# Redesigning a nanobody against an acyl carrier protein

The target is an acyl carrier protein from Streptosporangiaceae: MQKFTLDDLKRVVGKCLGASEAAELTEESADTPFEKLGLDSLARYEVVTVIQEELRLPIPDDDVDQMATARMVLDYVNGRLAGVAP

The starting nanobody, numbered sequentially rather than by an antibody scheme, is: QVQLQESGGGLVQAGGSLRLSCAASGRTSGIIREGWFRKAPGKEREFVAAINLDRDSTYYADSVKGRFAFSRDNAKNTVYLQMNSLKPEDTAVYYCVAIQRLPGSRSGRDYTEYWGQGTQVTVSS

A model of the two together, with the target as the first chain:
Amino acid sequence: MQKFTLDDLKRVVGKCLGASEAAELTEESADTPFEKLGLDSLARYEVVTVIQEELRLPIPDDDVDQMATARMVLDYVNGRLAGVAP
Amino acid sequence: QVQLQESGGGLVQAGGSLRLSCAASGRTSGIIREGWFRKAPGKEREFVAAINLDRDSTYYADSVKGRFAFSRDNAKNTVYLQMNSLKPEDTAVYYCVAIQRLPGSRSGRDYTEYWGQGTQVTVSS
Repeated sequence: MQKFTLDDLKRVVGKCLGASEAAELTEESADTPFEKLGLDSLARYEVVTVIQEELRLPIPDDDVDQMATARMVLDYVNGRLAGVAP
Repeated sequence: QVQLQESGGGLVQAGGSLRLSCAASGRTSGIIREGWFRKAPGKEREFVAAINLDRDSTYYADSVKGRFAFSRDNAKNTVYLQMNSLKPEDTAVYYCVAIQRLPGSRSGRDYTEYWGQGTQVTVSS
């Protein structure tokens, strides 16, 4: 079973935005809203676009708008991946 | 303060092209990202395209990939969205967005989002 981890999300954010933004994502901040961590509306879509491409996992914009925290992203992606046979 | 002014919308037949512009004015120092969203009647807002100005990278929604091209002219503080092979489902009000990092902000944690008033694009069949 494939798992998308916080480290994976930090890597994607680092690729999209930079190391400083990636450093804001920690287990301590996993439930902190993205806007308080400096991830603006456009940045969230870039991150999700990369996730969709790397995992070949379509994510509707309505679902993106509801994922306000790192934990929500991780839970969403892993829930979707659980339906895929290894 | 940053003001965004969109232009270039209009009526075009399916298969046609339009070029949207978004000109930024005011205190534009610190703008790090610009992009476009669109809103059609009866639908939720949809992401279209964006550009990271500090690393010169672009990204697109799957629905427009290969048909739309984002570009910029830094000397004019203007970003462009070239829209080719337009379809009726591209009909919407297109909004420009700019993200400005505040001076002294660590990693962009403090930022302001600016939105234009929108420009109508109508694609007839």

Every structure and outcome here comes from computer prediction, with nothing measured in an assay.

## Design 1

Swapping R to V at position 33 in CDR1 and R to T at position 101 in CDR3 is predicted to impair binding severely relative to the parent, the best design so far. Binder R33 forms a salt bridge with target D40 and packs against L42 and A43, while binder R101 pairs with target E21. The variant has no reliable pose. Losing positive charges that face acidic residues is a plausible cause.

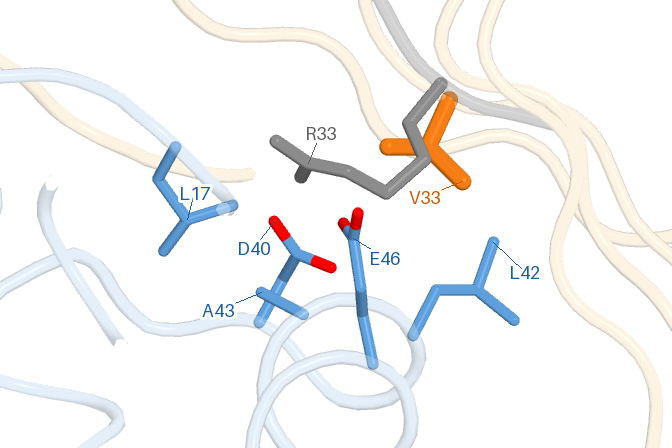
R to V at position 33, overlaid on the parent's pose near target D40, L42 and A43, with the old side chain gray, the new one orange and target residues blue. Throughout, dashed lines are the polar contacts of just the one model drawn; the discussion ignores those that don't recur across predictions.

## Design 2

With N to V at position 52 and R to Y at position 55, both in CDR2, the design underperforms badly in silico. In the parent, N52 hydrogen bonds to target E46, and R55 to the target backbone at C16 and L17. Valine has no polar side-chain group and tyrosine no positive charge, which may be why no dependable complex emerges.

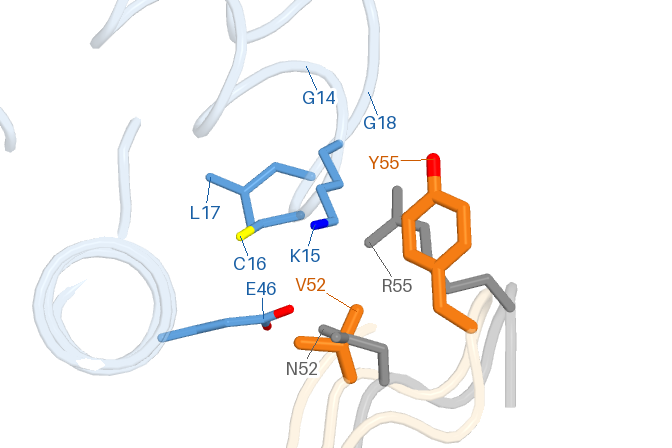
N to V at position 52 and R to Y at position 55, near target C16, L17 and E46.

## Design 3

Two CDR3 swaps, R to P at position 109 and Y to F at position 111, give a poorer predicted binder. R109 lies against target E24 and L37 and forms a salt bridge with E24, whereas proline only grazes E35. Binder F111 keeps the tyrosine's contact with target D40 but not with G38. The lost salt bridge may matter, though the swaps cannot be separated.

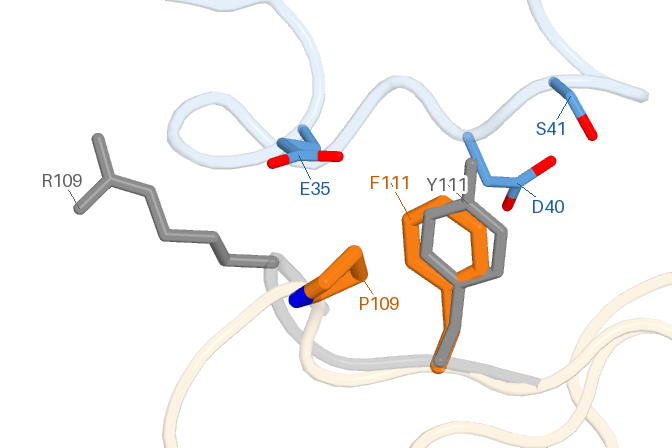
R to P at position 109 and Y to F at position 111, near target E35, D40 and S41, with the parent overlaid on the new pose.

## Design 4

The pairing of G to W at position 35 in CDR1 with I to M at position 99 in CDR3 is predicted to be highly damaging. Binder G35 just brushes target L42, and I99 rests on D40 and L42. No convincing pose is found, perhaps because tryptophan cannot fit the space a glycine occupies.

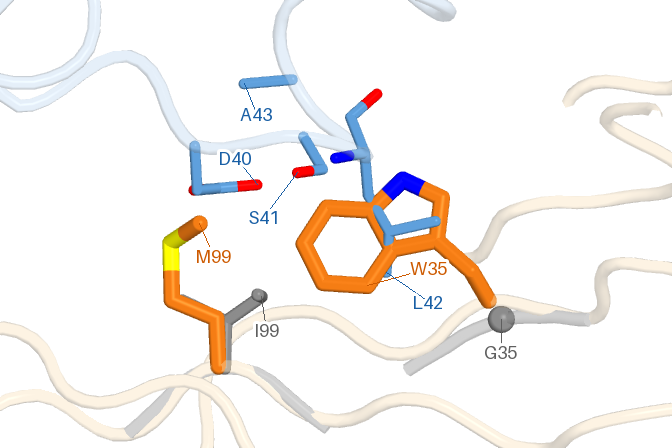
G to W at position 35 and I to M at position 99, overlaid on the parent's pose near target D40 and L42.

## Design 5

A single CDR3 swap, E to N at position 113, underperforms in silico. Although E113 sits near the like-charged target D40, it hydrogen bonds to both the side chain and backbone of S41. Asparagine keeps only the side-chain bond. The pose shifts, bringing framework R45 onto target Y45 and D61 but breaking the bond from binder N52 to target E46. Glutamate's reach seems to be worth the nearby repulsion.

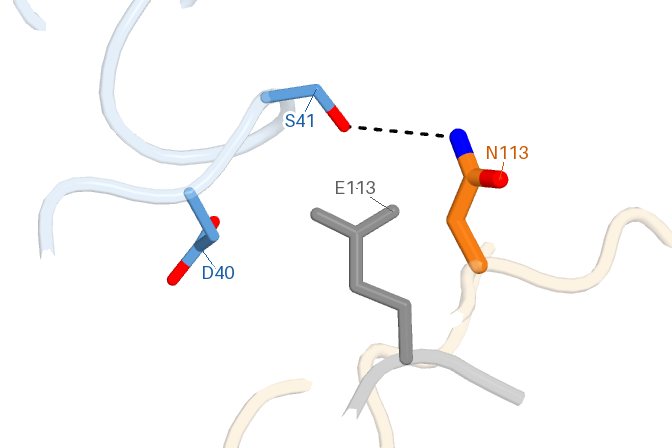
E to N at position 113, near target D40 and S41.

## Design 6

Changing Y to P at position 59 in CDR2 and S to R at position 107 in CDR3 is predicted to impair binding. Y59 packs against target Y45 and E46 and hydrogen bonds to the L42 backbone; proline retains only the E46 contact. Binder S107 skims target S20 and E21, while arginine finds no stable partner. A new bond from binder S57 to target E46 apparently cannot compensate.

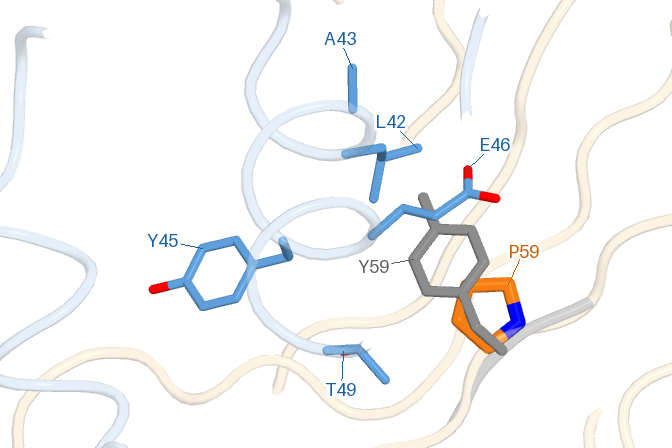
Y to P at position 59, near target L42, Y45 and E46.

## Design 7

Combining D to R at position 54 in CDR2 with R to K at position 106 and Y to H at position 111 in CDR3 outperforms the parent in silico. R54 lightly touches target L17, where aspartate had no lasting contact. Position 106 has none before or after, and H111 stays on target D40 while leaving G38.

Elsewhere, binder R55 gains a salt bridge with target E46, despite approaching K15, and binder S107 bonds to target S20, while some packing on L42 and A43 is lost. A more positive CDR2 may suit this acidic surface, but no swap is tested alone. This design becomes the parent.

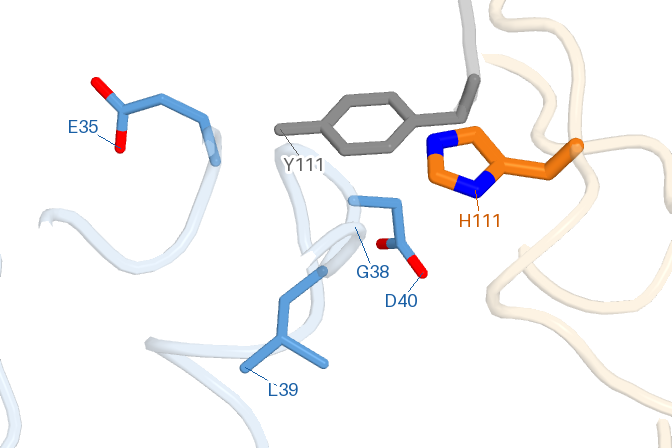
Y to H at position 111, near target G38 and D40.

## Design 8

The swaps N to S at position 52, R to L at position 54 and I to L at position 99 yield a poorer predicted binder. S52 keeps the hydrogen bond to target E46 but loses asparagine's bond to the C16 backbone. Binder L54 grazes target C16 and L17, and L99 adds contact with L42. Framework D62 also comes close to target D61, so less favorable electrostatics may contribute.

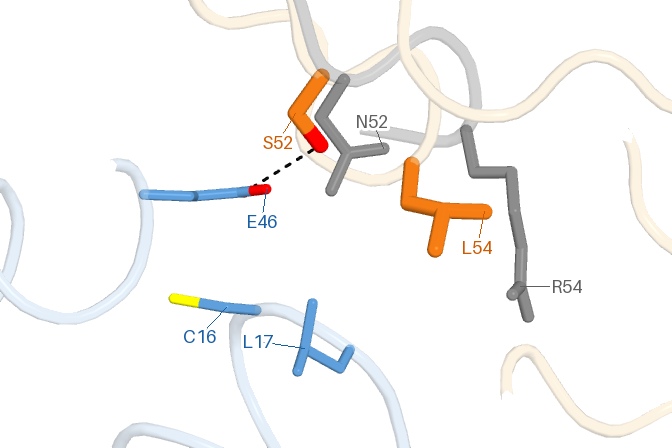
N to S at position 52 and R to L at position 54, near target C16, L17 and E46.

## Design 9

Together, R to H at position 33 and Y to F at position 59 are predicted to improve binding. Binder H33 exchanges the salt bridge with target D40 for hydrogen bonds to D40 and E46, still packing on L42. Its compact polar ring seems well placed between the acids. Binder F59 covers target Y45, E46 and T49 just as the parent's tyrosine does, suggesting that the hydroxyl is dispensable. Both swaps carry forward into the new parent.

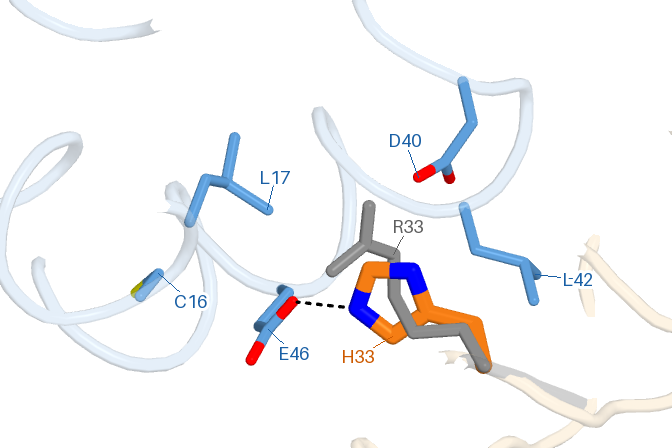
R to H at position 33, near target D40, L42 and E46.

## Design 10

Introducing R to K at position 55 and E to F at position 113 gives a far poorer predicted binder. The model cannot place it with confidence. Phenylalanine cannot reproduce the hydrogen bonds from E113 to target S41, and lysine, though positive, may not match arginine's geometry against target C16 and E46.

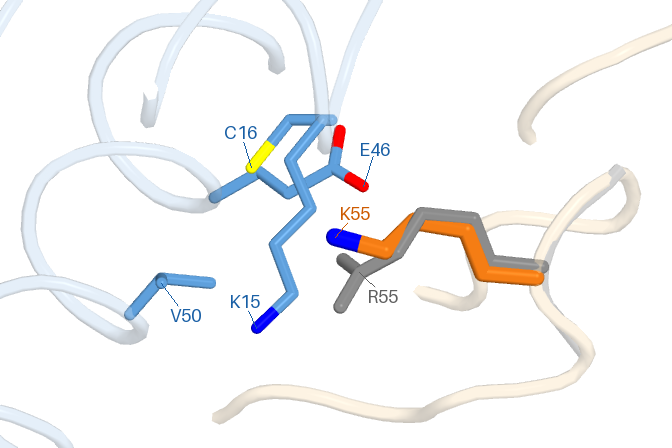
R to K at position 55, overlaid on the parent's pose near target K15, C16 and E46.

## Design 11

On its own, R to W at position 55 is predicted to be very damaging. Tryptophan hydrogen bonds to the target's C16 backbone but gives up the salt bridge with E46, and framework F37 loses contact with target S41. This isolated swap suggests that arginine's pairing with E46 outweighs any repulsion from target K15.

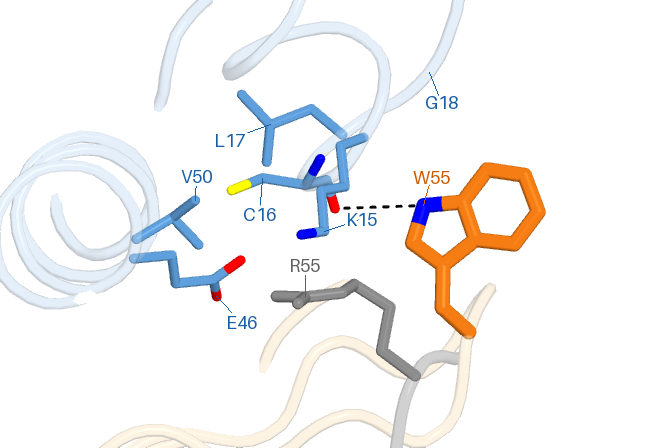
R to W at position 55, near target K15, C16 and E46.

## Design 12

The design with A to M at position 50 in CDR2 and R to S at position 109 underperforms by a wide margin in silico. In the parent, A50 sits against target L42, and R109 spans target S20, E21, E24 and G38, with a salt bridge to E24. No reliable pose remains. Methionine may crowd L42, and serine is probably too short to replace arginine.

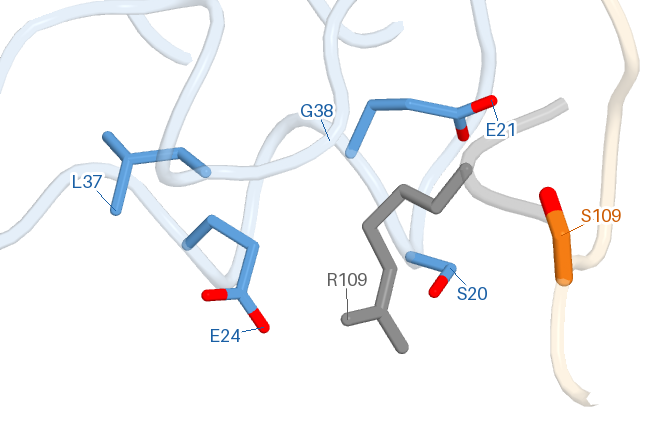
R to S at position 109, overlaid on the parent's pose near target S20, E21, E24 and G38.

## Design 13

Swapping R to P at position 55, S to G at position 57 and S to N at position 107 is predicted to impair binding sharply. Proline packs on target C16 and L17 but cannot pair with E46. Glycine drops a faint E46 contact, and asparagine loses the bond to target S20. As the pose shifts, binder H33 also lets go of E46, so the loss of that acid's partners is a likely factor.

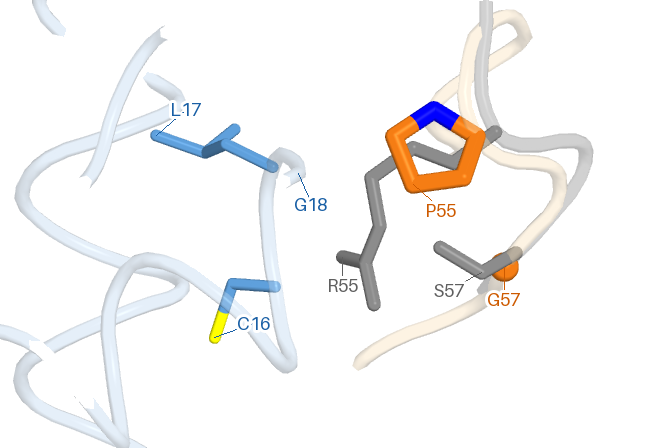
R to P at position 55 and S to G at position 57, near target C16, L17 and G18, with the parent overlaid on the new pose.

## Design 14

With F to L at position 59 and E to R at position 113, the nanobody is a much poorer predicted binder. It docks differently: R113 leaves target S41 for salt bridges with D40 and E46, while L59 keeps target Y45 but trades E46 and T49 for D65. The new charge pairs evidently do not make up for the original arrangement.

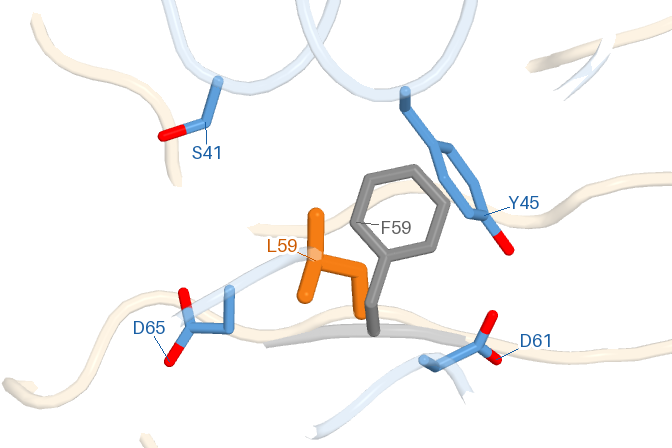
F to L at position 59, near target Y45, D61 and D65, with the parent overlaid on the new pose.

## Design 15

The combination of H to F at position 33, A to T at position 50 and R to K at position 55 underperforms heavily in silico. Its placement on the target is uncertain. Phenylalanine cannot make histidine's bonds to target D40 and E46, threonine adds bulk beside L42, and lysine alters the partner of E46. Any of these could be responsible.

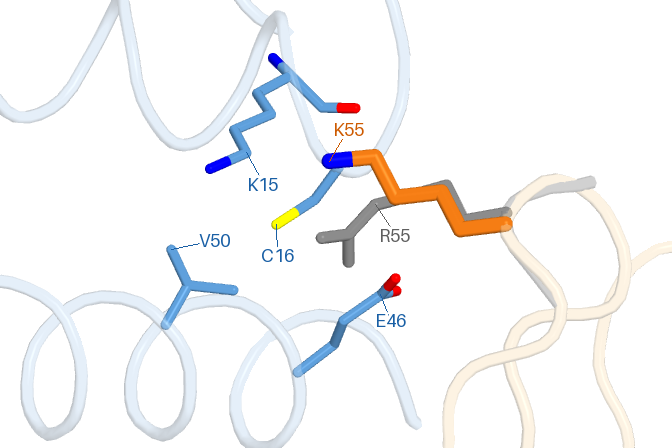
R to K at position 55, overlaid on the parent's pose near target K15, C16 and E46.

## Design 16

Three CDR3 swaps, I to L at position 99, G to S at position 108 and E to T at position 113, are predicted to be severely damaging. In the parent, these positions contact target D40, E21 and S41 respectively; the variant has no trustworthy pose. Serine may disturb the loop shape that allows glycine's backbone bond to E21, and threonine lacks glutamate's reach.

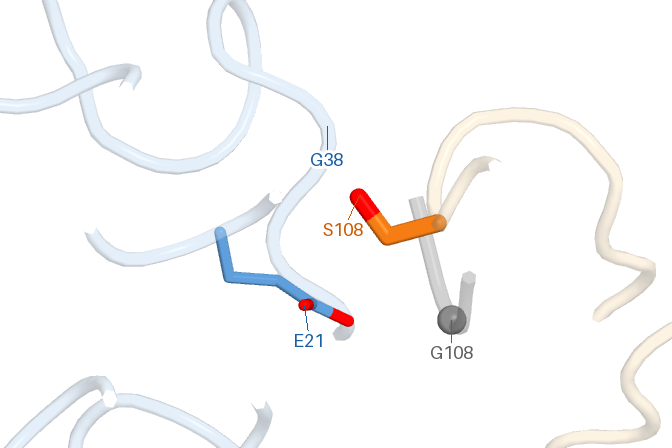
G to S at position 108, overlaid on the parent's pose near target E21 and G38.

## Design 17

Made alone, N to S at position 52 is predicted to be advantageous. Serine keeps the hydrogen bond to target E46 while giving up packing on it and the bond to the C16 backbone, so the contacts do not explain the gain. The result suggests that design 8 suffered from its other swaps, although its parent differed. The serine carries forward.

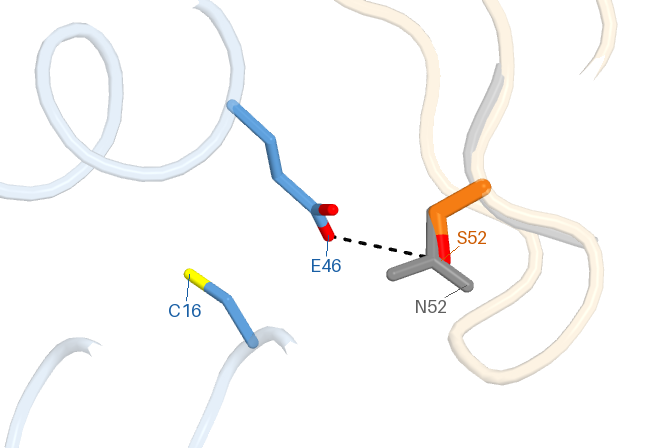
N to S at position 52, near target C16 and E46.

## Design 18

Changing A to P at position 50, V to L at position 97 and I to K at position 99 is predicted to impair binding greatly. Binder A50 and V97 both pack against target L42, and I99 against D40. The variant settles into no credible pose, possibly because proline distorts its strand or leucine overfills the space around L42.

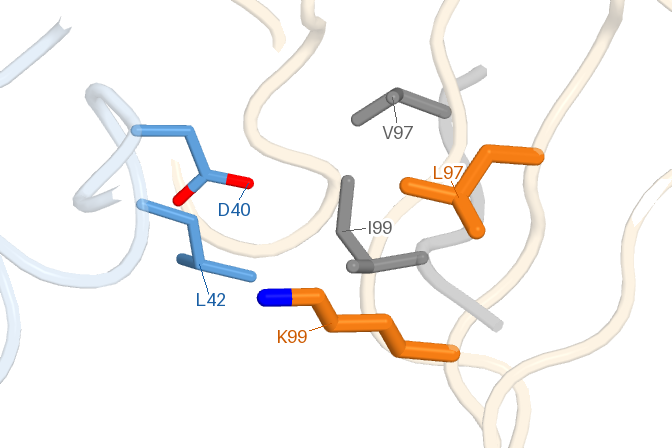
V to L at position 97 and I to K at position 99, overlaid on the parent's pose near target D40 and L42.

## Design 19

The swaps R to L at position 55, I to M at position 99 and S to L at position 107 make a far poorer predicted binder. L55 stays on target C16 without the E46 salt bridge, M99 adds contact with L42, and L107 loses the bond to S20. Binder R101 gains a salt bridge with target E21, but bonds from binder G108 to E21 and binder S63 to target D61 disappear. Added nonpolar contact seems a poor substitute for these polar links.

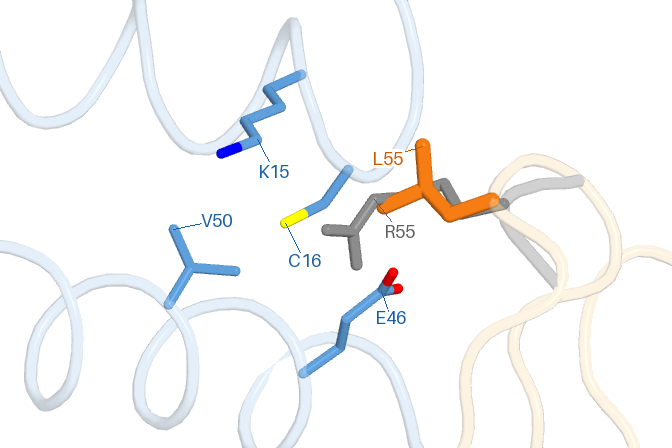
R to L at position 55, near target K15, C16 and E46.

## What this target wants from a binder

Design 17 is the best overall, and a far better predicted binder than the start. It carries H33, S52, R54, F59, K106 and H111, and its sequence is: QVQLQESGGGLVQAGGSLRLSCAASGRTSGIIHEGWFRKAPGKEREFVAAISLRRDSTFYADSVKGRFAFSRDNAKNTVYLQMNSLKPEDTAVYYCVAIQRLPGSKSGRDHTEYWGQGTQVTVSS

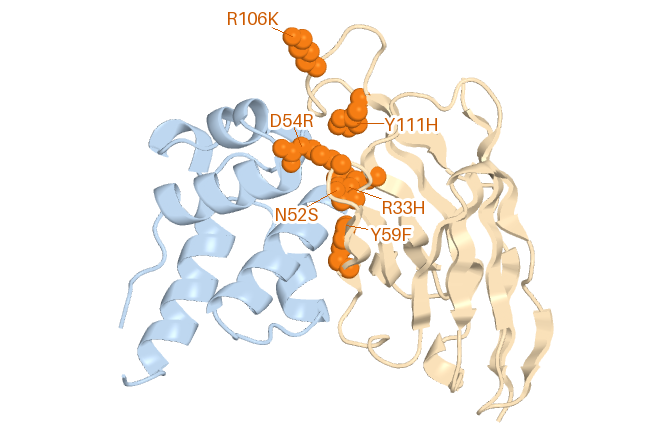
The final complex, with the target pale blue, the binder pale orange and side chains that differ from the start as orange spheres.

The predictions favor a snug nonpolar seat for target L42, formed by binder F37, F47, A50 and V97, with F37, F47 and an aromatic ring at position 59 covering target Y45. Every design that enlarges position 35, 50 or 97, or replaces I99, fares worse, though always alongside other swaps.

Around this seat, the predictions favor well-placed polar groups. Target E46 takes histidine at binder position 33, which also bonds to D40, a small serine at 52 and arginine at 55. Glutamate at 113 holds target S41, while binder S107, G108 and R109 engage target S20, E21 and E24. Single swaps support the choices at 52, 55 and 113; the rest are less certain.

The changes to avoid, by these predictions, are replacing R55 or E113 merely because a like charge lies nearby, crowding target L42, and trading the polar contacts at the rim for hydrophobic ones.